# A nanobody against a cyanobacterial nucleotidyltransferase domain protein

A leucine in a target loop marks this site, wedged between the starting nanobody's framework and its CDR3. The target is a nucleotidyltransferase domain-containing protein from Cyanophyceae. All structures here are computed, and every change in binding is a model's judgment of the interface, not a measurement.

Target: MLKTATLTAECLQNMTDTIVSEVDPDKVILFGSHARGEANQQSDVDLLVVTTQPFGPQNSRRGMAARLGRSLSRFLIPTDILLYTTEEVEAWQGSRNHVITQAMKEGQVLYERSRSGQGSTASSLS

Starting nanobody: QVQLQESGGGLVQAGSSLRLACAATGSFFSIYNMGWYRQAPGKQRGMVAIIYANGRTNYADSVKGRFTISRDNAKNTVYLQMNSLKPEDTATYYCHARVLEYRGTGVRLGQYWGQGTQVTVSS

That leucine is L76. Beside it, CDR3 runs between a target helix (R61 to S73) and a strand (T79 to Y84), pairing with the strand's backbone. Residues written like L76 are the target's; nanobody residues go by position, numbered sequentially rather than by an antibody scheme. Each step modifies the template, the best design so far.

## Step 1: Y to R at position 102, G to A at 104, T to I at 105, L to Q at 109

The tyrosine rests on R62 and A66, and the glycine grazes R61. The threonine contacts R61 and Y84 and pairs with L83, while the leucine lies against L72 and S73 and pairs with T79.

The variant scores above the start and becomes the template. Both backbone pairings survive a shift in pose. The glutamine adds hydrogen bonds to T79 and the I77 backbone, the isoleucine meets R61 and L82, and the arginine makes a backbone hydrogen bond with R62, though it sits near the like-charged R70. No single swap can take the credit.

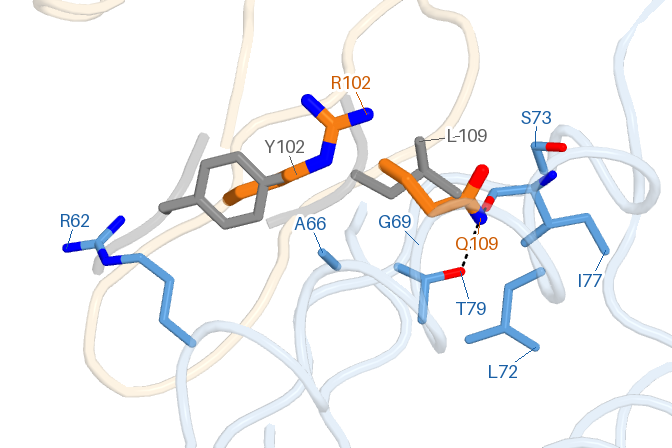
L to Q at 109 and Y to R at 102 near R62, A66, I77 and T79, with old side chains gray, new ones orange and target residues blue. These views use one predicted model apiece and draw its polar contacts as dashes; the text goes by what most predictions agree on, which may be fewer bonds.

## Step 2: Y to N at position 112

This tyrosine hydrogen-bonds to D44 and leans on P78.

Predicted affinity falls steeply, and the model cannot place the nanobody reliably. Asparagine is probably too short to reach the aspartate, and it has no ring to lay against the proline.

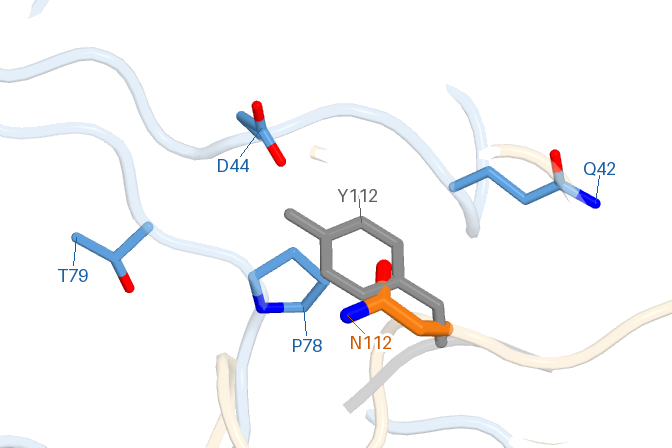
Y to N at 112, overlaid on the template's pose, near D44 and P78.

## Step 3: R to K at position 102, R to Q at 103, A to L at 104, Y to R at 112

Position 102 touches R62 and A66, 103 forms a salt bridge with D80, 104 brushes R61 and R62, and 112 contacts D44 and P78.

The result is a large predicted loss, with no dependable pose. Removing the tyrosine again may be enough to explain it, though the glutamine also gives up the charge that paired with D80.

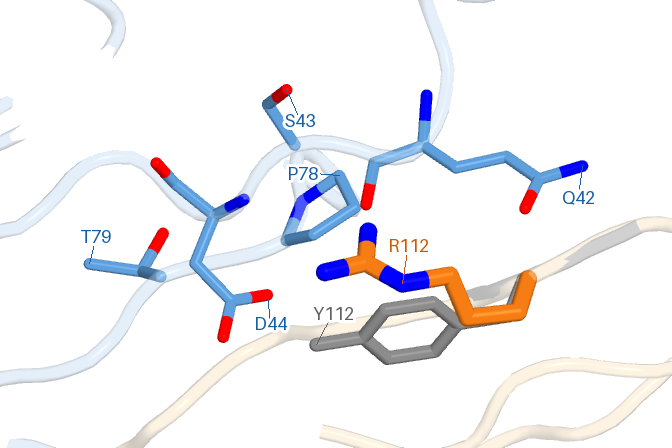
Y to R at 112, overlaid on the template's pose, near D44 and P78.

## Step 4: R to Q at position 98

The arginine hydrogen-bonds to the S73 backbone and lies against L76.

This swap outperforms the template in silico and is carried forward. The glutamine settles against S73, and position 109 now meets G69 and S73 instead of L72. A smaller, neutral side chain may sit more comfortably beside this arginine-rich helix.

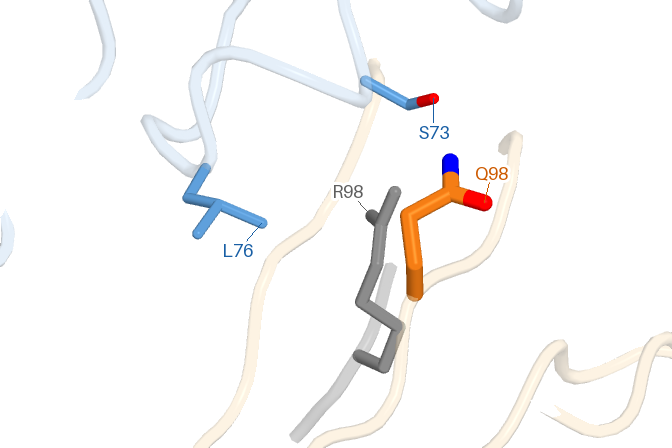
R to Q at 98, with S73 and L76.

## Step 5: H to T at position 96, I to P at 105, Q to E at 111

The histidine skims L76. The isoleucine contacts R61 and Y84 and pairs with L83. The glutamine bonds to the S73 backbone and covers L76, I77 and P78.

The variant scores far below the template, and its placement is uncertain. Proline is a natural suspect, since it has no amide hydrogen for strand pairing, but glutamate also brings a charge to a nonpolar loop.

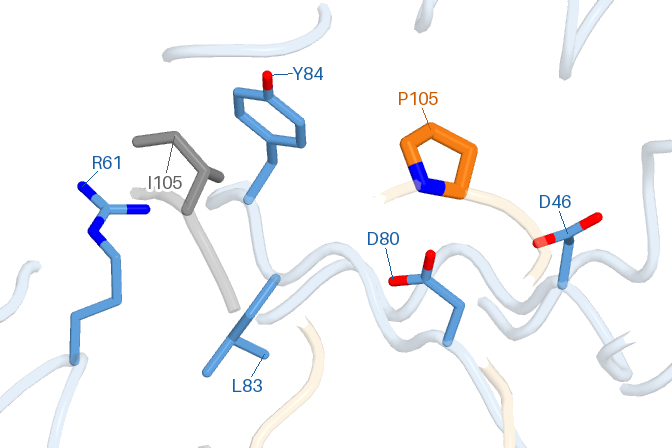
I to P at 105, overlaid on the template's pose, near R61, L83 and Y84.

## Step 6: I to V at position 105

The isoleucine sits against R61 and Y84, its backbone bonded to L83.

Predicted affinity is essentially unchanged, so the template stays. Valine keeps the same contacts, which suggests that isoleucine's extra carbon contributes little.

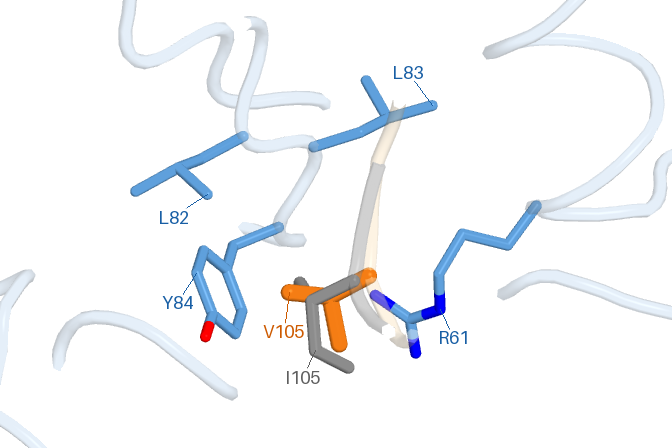
I to V at 105, with R61, L83 and Y84.

## Step 7: Q to F at position 98

The glutamine's contact is with S73.

Phenylalanine brings a predicted loss. It still touches S73, but position 109 loses G69. A rigid, nonpolar ring may suit this small polar neighbor less well than a flexible amide does.

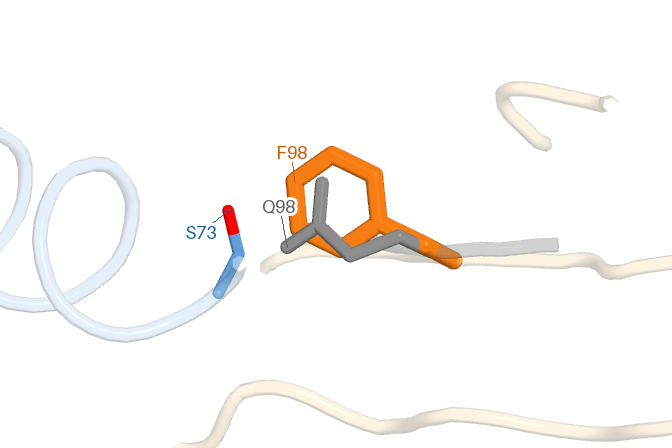
Q to F at 98, beside S73.

## Step 8: L to Q at position 100, R to H at 108, Q to N at 109

The leucine covers G69, and the arginine forms a salt bridge with D44. The glutamine touches G69 and S73 and hydrogen-bonds to I77 and T79.

Predicted affinity drops sharply. Position 100 still meets G69, but histidine offers D44 a hydrogen bond in place of the salt bridge. Asparagine keeps S73 and the T79 backbone pairing while losing G69 and the other hydrogen bonds. Lost charge and shorter reach could both contribute.

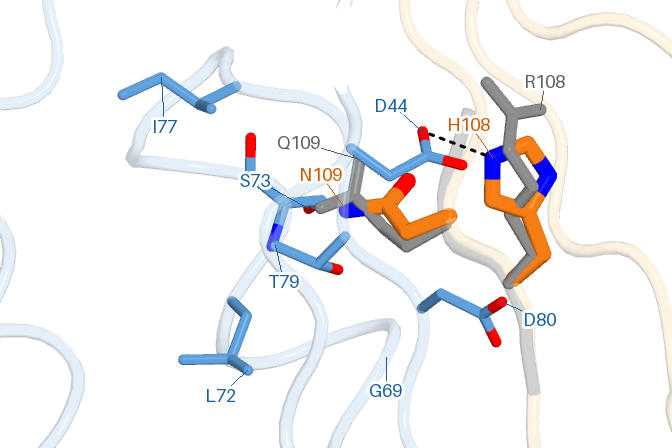
Q to N at 109 and R to H at 108, near D44, S73, T79 and D80.

## Step 9: H to E at position 96, Q to L at 98, I to Y at 105, Q to S at 109

Position 96 grazes L76, 98 touches S73, 105 lies on R61 and Y84, and 109 spans from G69 and S73 to T79.

The combination badly underperforms in silico, leaving no trustworthy pose. Serine may be too small to bridge helix and strand, but the swaps cannot be separated.

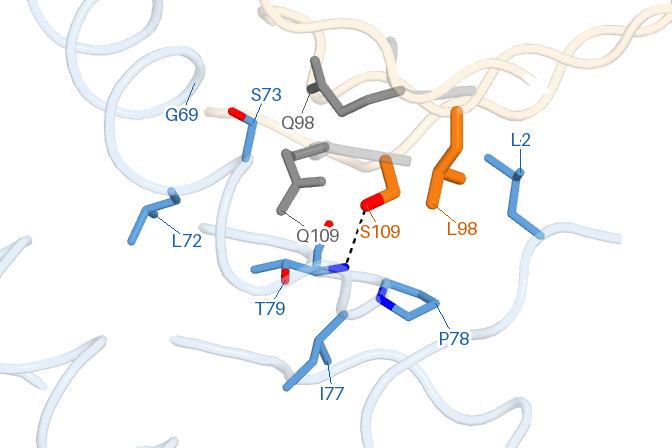
Q to S at 109 and Q to L at 98, near G69, S73 and T79.

## Step 10: Q to R at position 98, I to N at 105, Q to L at 109

The glutamines both touch S73, with 109 also bonding to I77 and T79. The isoleucine contacts R61 and Y84.

This variant scores far below the template and has no settled placement. It reverses the helpful swap at 98 and puts a short polar residue at 105. Either could hurt, so it says little about the leucine.

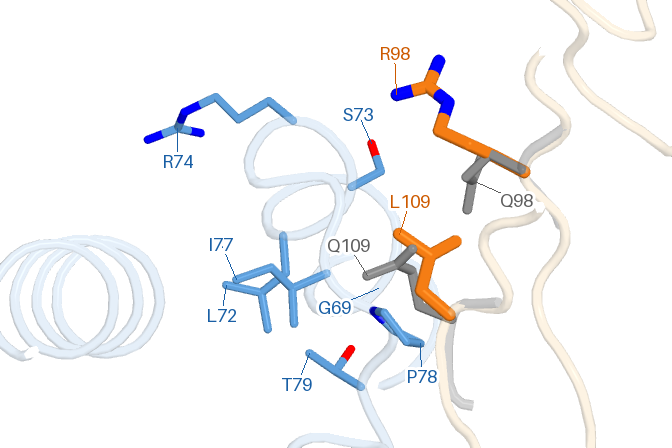
Q to L at 109 and Q to R at 98, overlaid on the template's pose, near S73 and T79.

## Step 11: V to T at position 107

The valine nestles against A65 and I81 and pairs with the I81 backbone.

A large predicted loss follows. Threonine has nearly the same shape and keeps those contacts, although positions 98 and 109 lose some contact with the helix. The likely cost is burying a hydroxyl between nonpolar side chains.

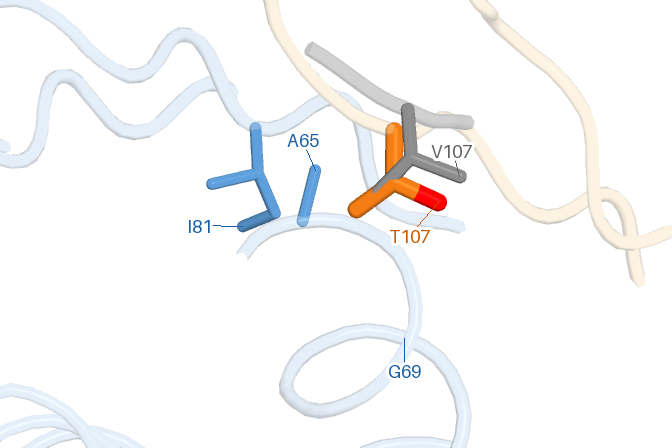
V to T at 107, with A65, G69 and I81.

## Step 12: L to F at position 100, I to V at 105, G to A at 110

The leucine covers G69, the isoleucine meets R61 and Y84, and the glycine just reaches P78.

Predicted affinity falls. The phenylalanine extends to R70, but the alanine makes no lasting contact, and positions 109 and 111 lose G69 and P78, respectively. Valine was neutral alone, so added bulk at 100 or 110 is the likelier cause.

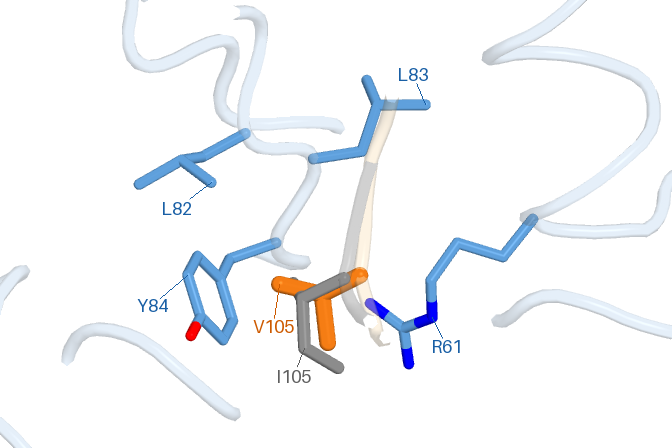
I to V at 105, with R61, L82, L83 and Y84.

## Step 13: I to L at position 105, Q to L at 109, Q to S at 111

The isoleucine lies on R61 and Y84. Position 109 touches the helix and bonds to I77 and T79, while 111 bonds to the S73 backbone and covers L76 to P78.

Together these give a predicted gain and a new template. Position 105 keeps its contacts. Leucine at 109 trades side-chain hydrogen bonds for packing against L72, the serine bonds to the L76 backbone, and glutamine 98 now bonds to the S73 backbone. Better nonpolar packing with rearranged hydrogen bonds is a plausible reason, though no swap is isolated.

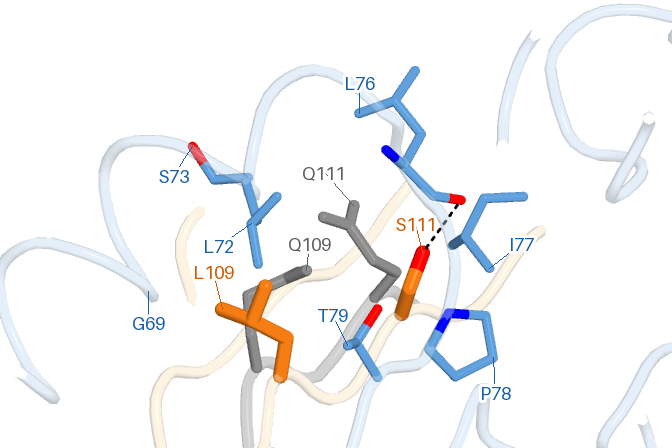
Q to L at 109 and Q to S at 111, near L72, S73, L76 and P78.

## Step 14: A to E at position 104, L to I at 105, V to R at 107, L to N at 109

The alanine brushes R61, and leucine 105 contacts R61 and Y84. The valine sits on A65 and I81, and leucine 109 on G69, L72 and S73.

The variant scores far below the template, with no credible pose. Arginine at 107 is my main suspect, since even threonine was costly there.

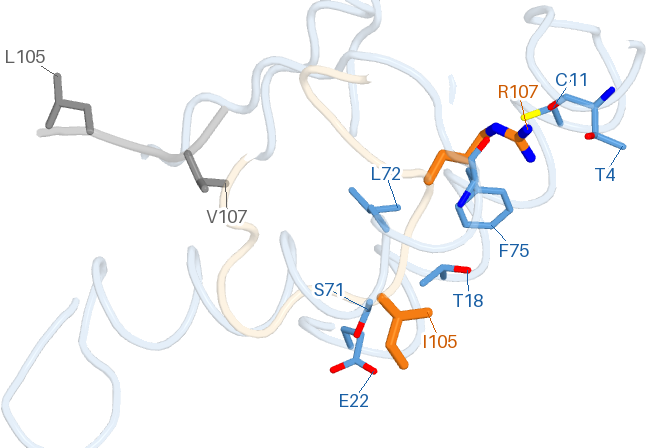
L to I at 105 and V to R at 107, overlaid on the template's pose, with S71, L72 and F75 among the target residues drawn.

## Step 15: L to Q at position 105, G to I at 106, V to L at 107, R to H at 108

This stretch follows the target strand: 105 pairs with L83, 106 passes close to A65, I81 and L83, 107 pairs with I81, and 108 forms a salt bridge with D44.

Predicted affinity falls steeply, and no reliable pose emerges. Larger side chains at 106 and 107 may crowd the strand pairing, while histidine largely gives up the positive charge.

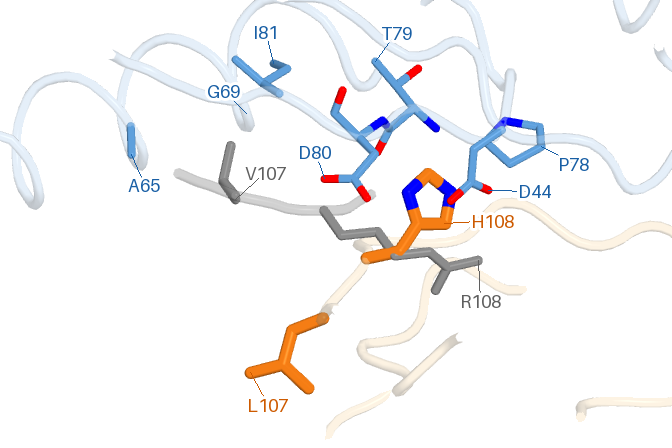
V to L at 107 and R to H at 108, overlaid on the template's pose, near D44, A65 and I81.

## What this target wants

The best design comes from step 13 and builds on steps 1 and 4. It scores far above the start, with moderate confidence in its predicted interface.

Final nanobody: QVQLQESGGGLVQAGSSLRLACAATGSFFSIYNMGWYRQAPGKQRGMVAIIYANGRTNYADSVKGRFTISRDNAKNTVYLQMNSLKPEDTATYYCHAQVLERRALGVRLGSYWGQGTQVTVSS

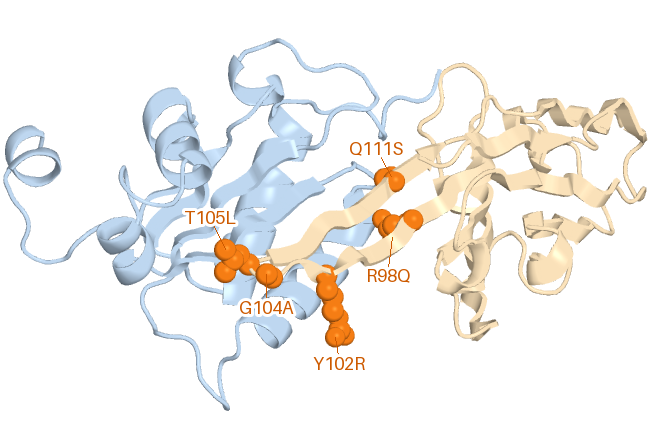
The final complex, with the target pale blue, the nanobody pale orange and side chains that differ from the start as orange spheres.

The predictions favor a CDR3 that pairs with the target strand, through positions 105, 107 and 109 to L83, I81 and T79. They prefer valine at 107 against A65 and I81, an aliphatic residue at 105, and enough length at 109 to reach the helix, as leucine or glutamine has. Glutamine at 98 suits S73 better than arginine or phenylalanine does.

Around that core, the best design has arginines at 103 and 108 facing D80 and D44, leucine at 100 over G69, serine at 111 bonding to the target loop, and framework aromatics at 37 and 113 on L76.

The clearest things to avoid, by these predictions, are polarity at 107 and loss of the tyrosine at 112. Proline in the paired strand, extra bulk at 100, 106 or 110, and removal of the salt bridges also look unfavorable, though each was tried only alongside other swaps.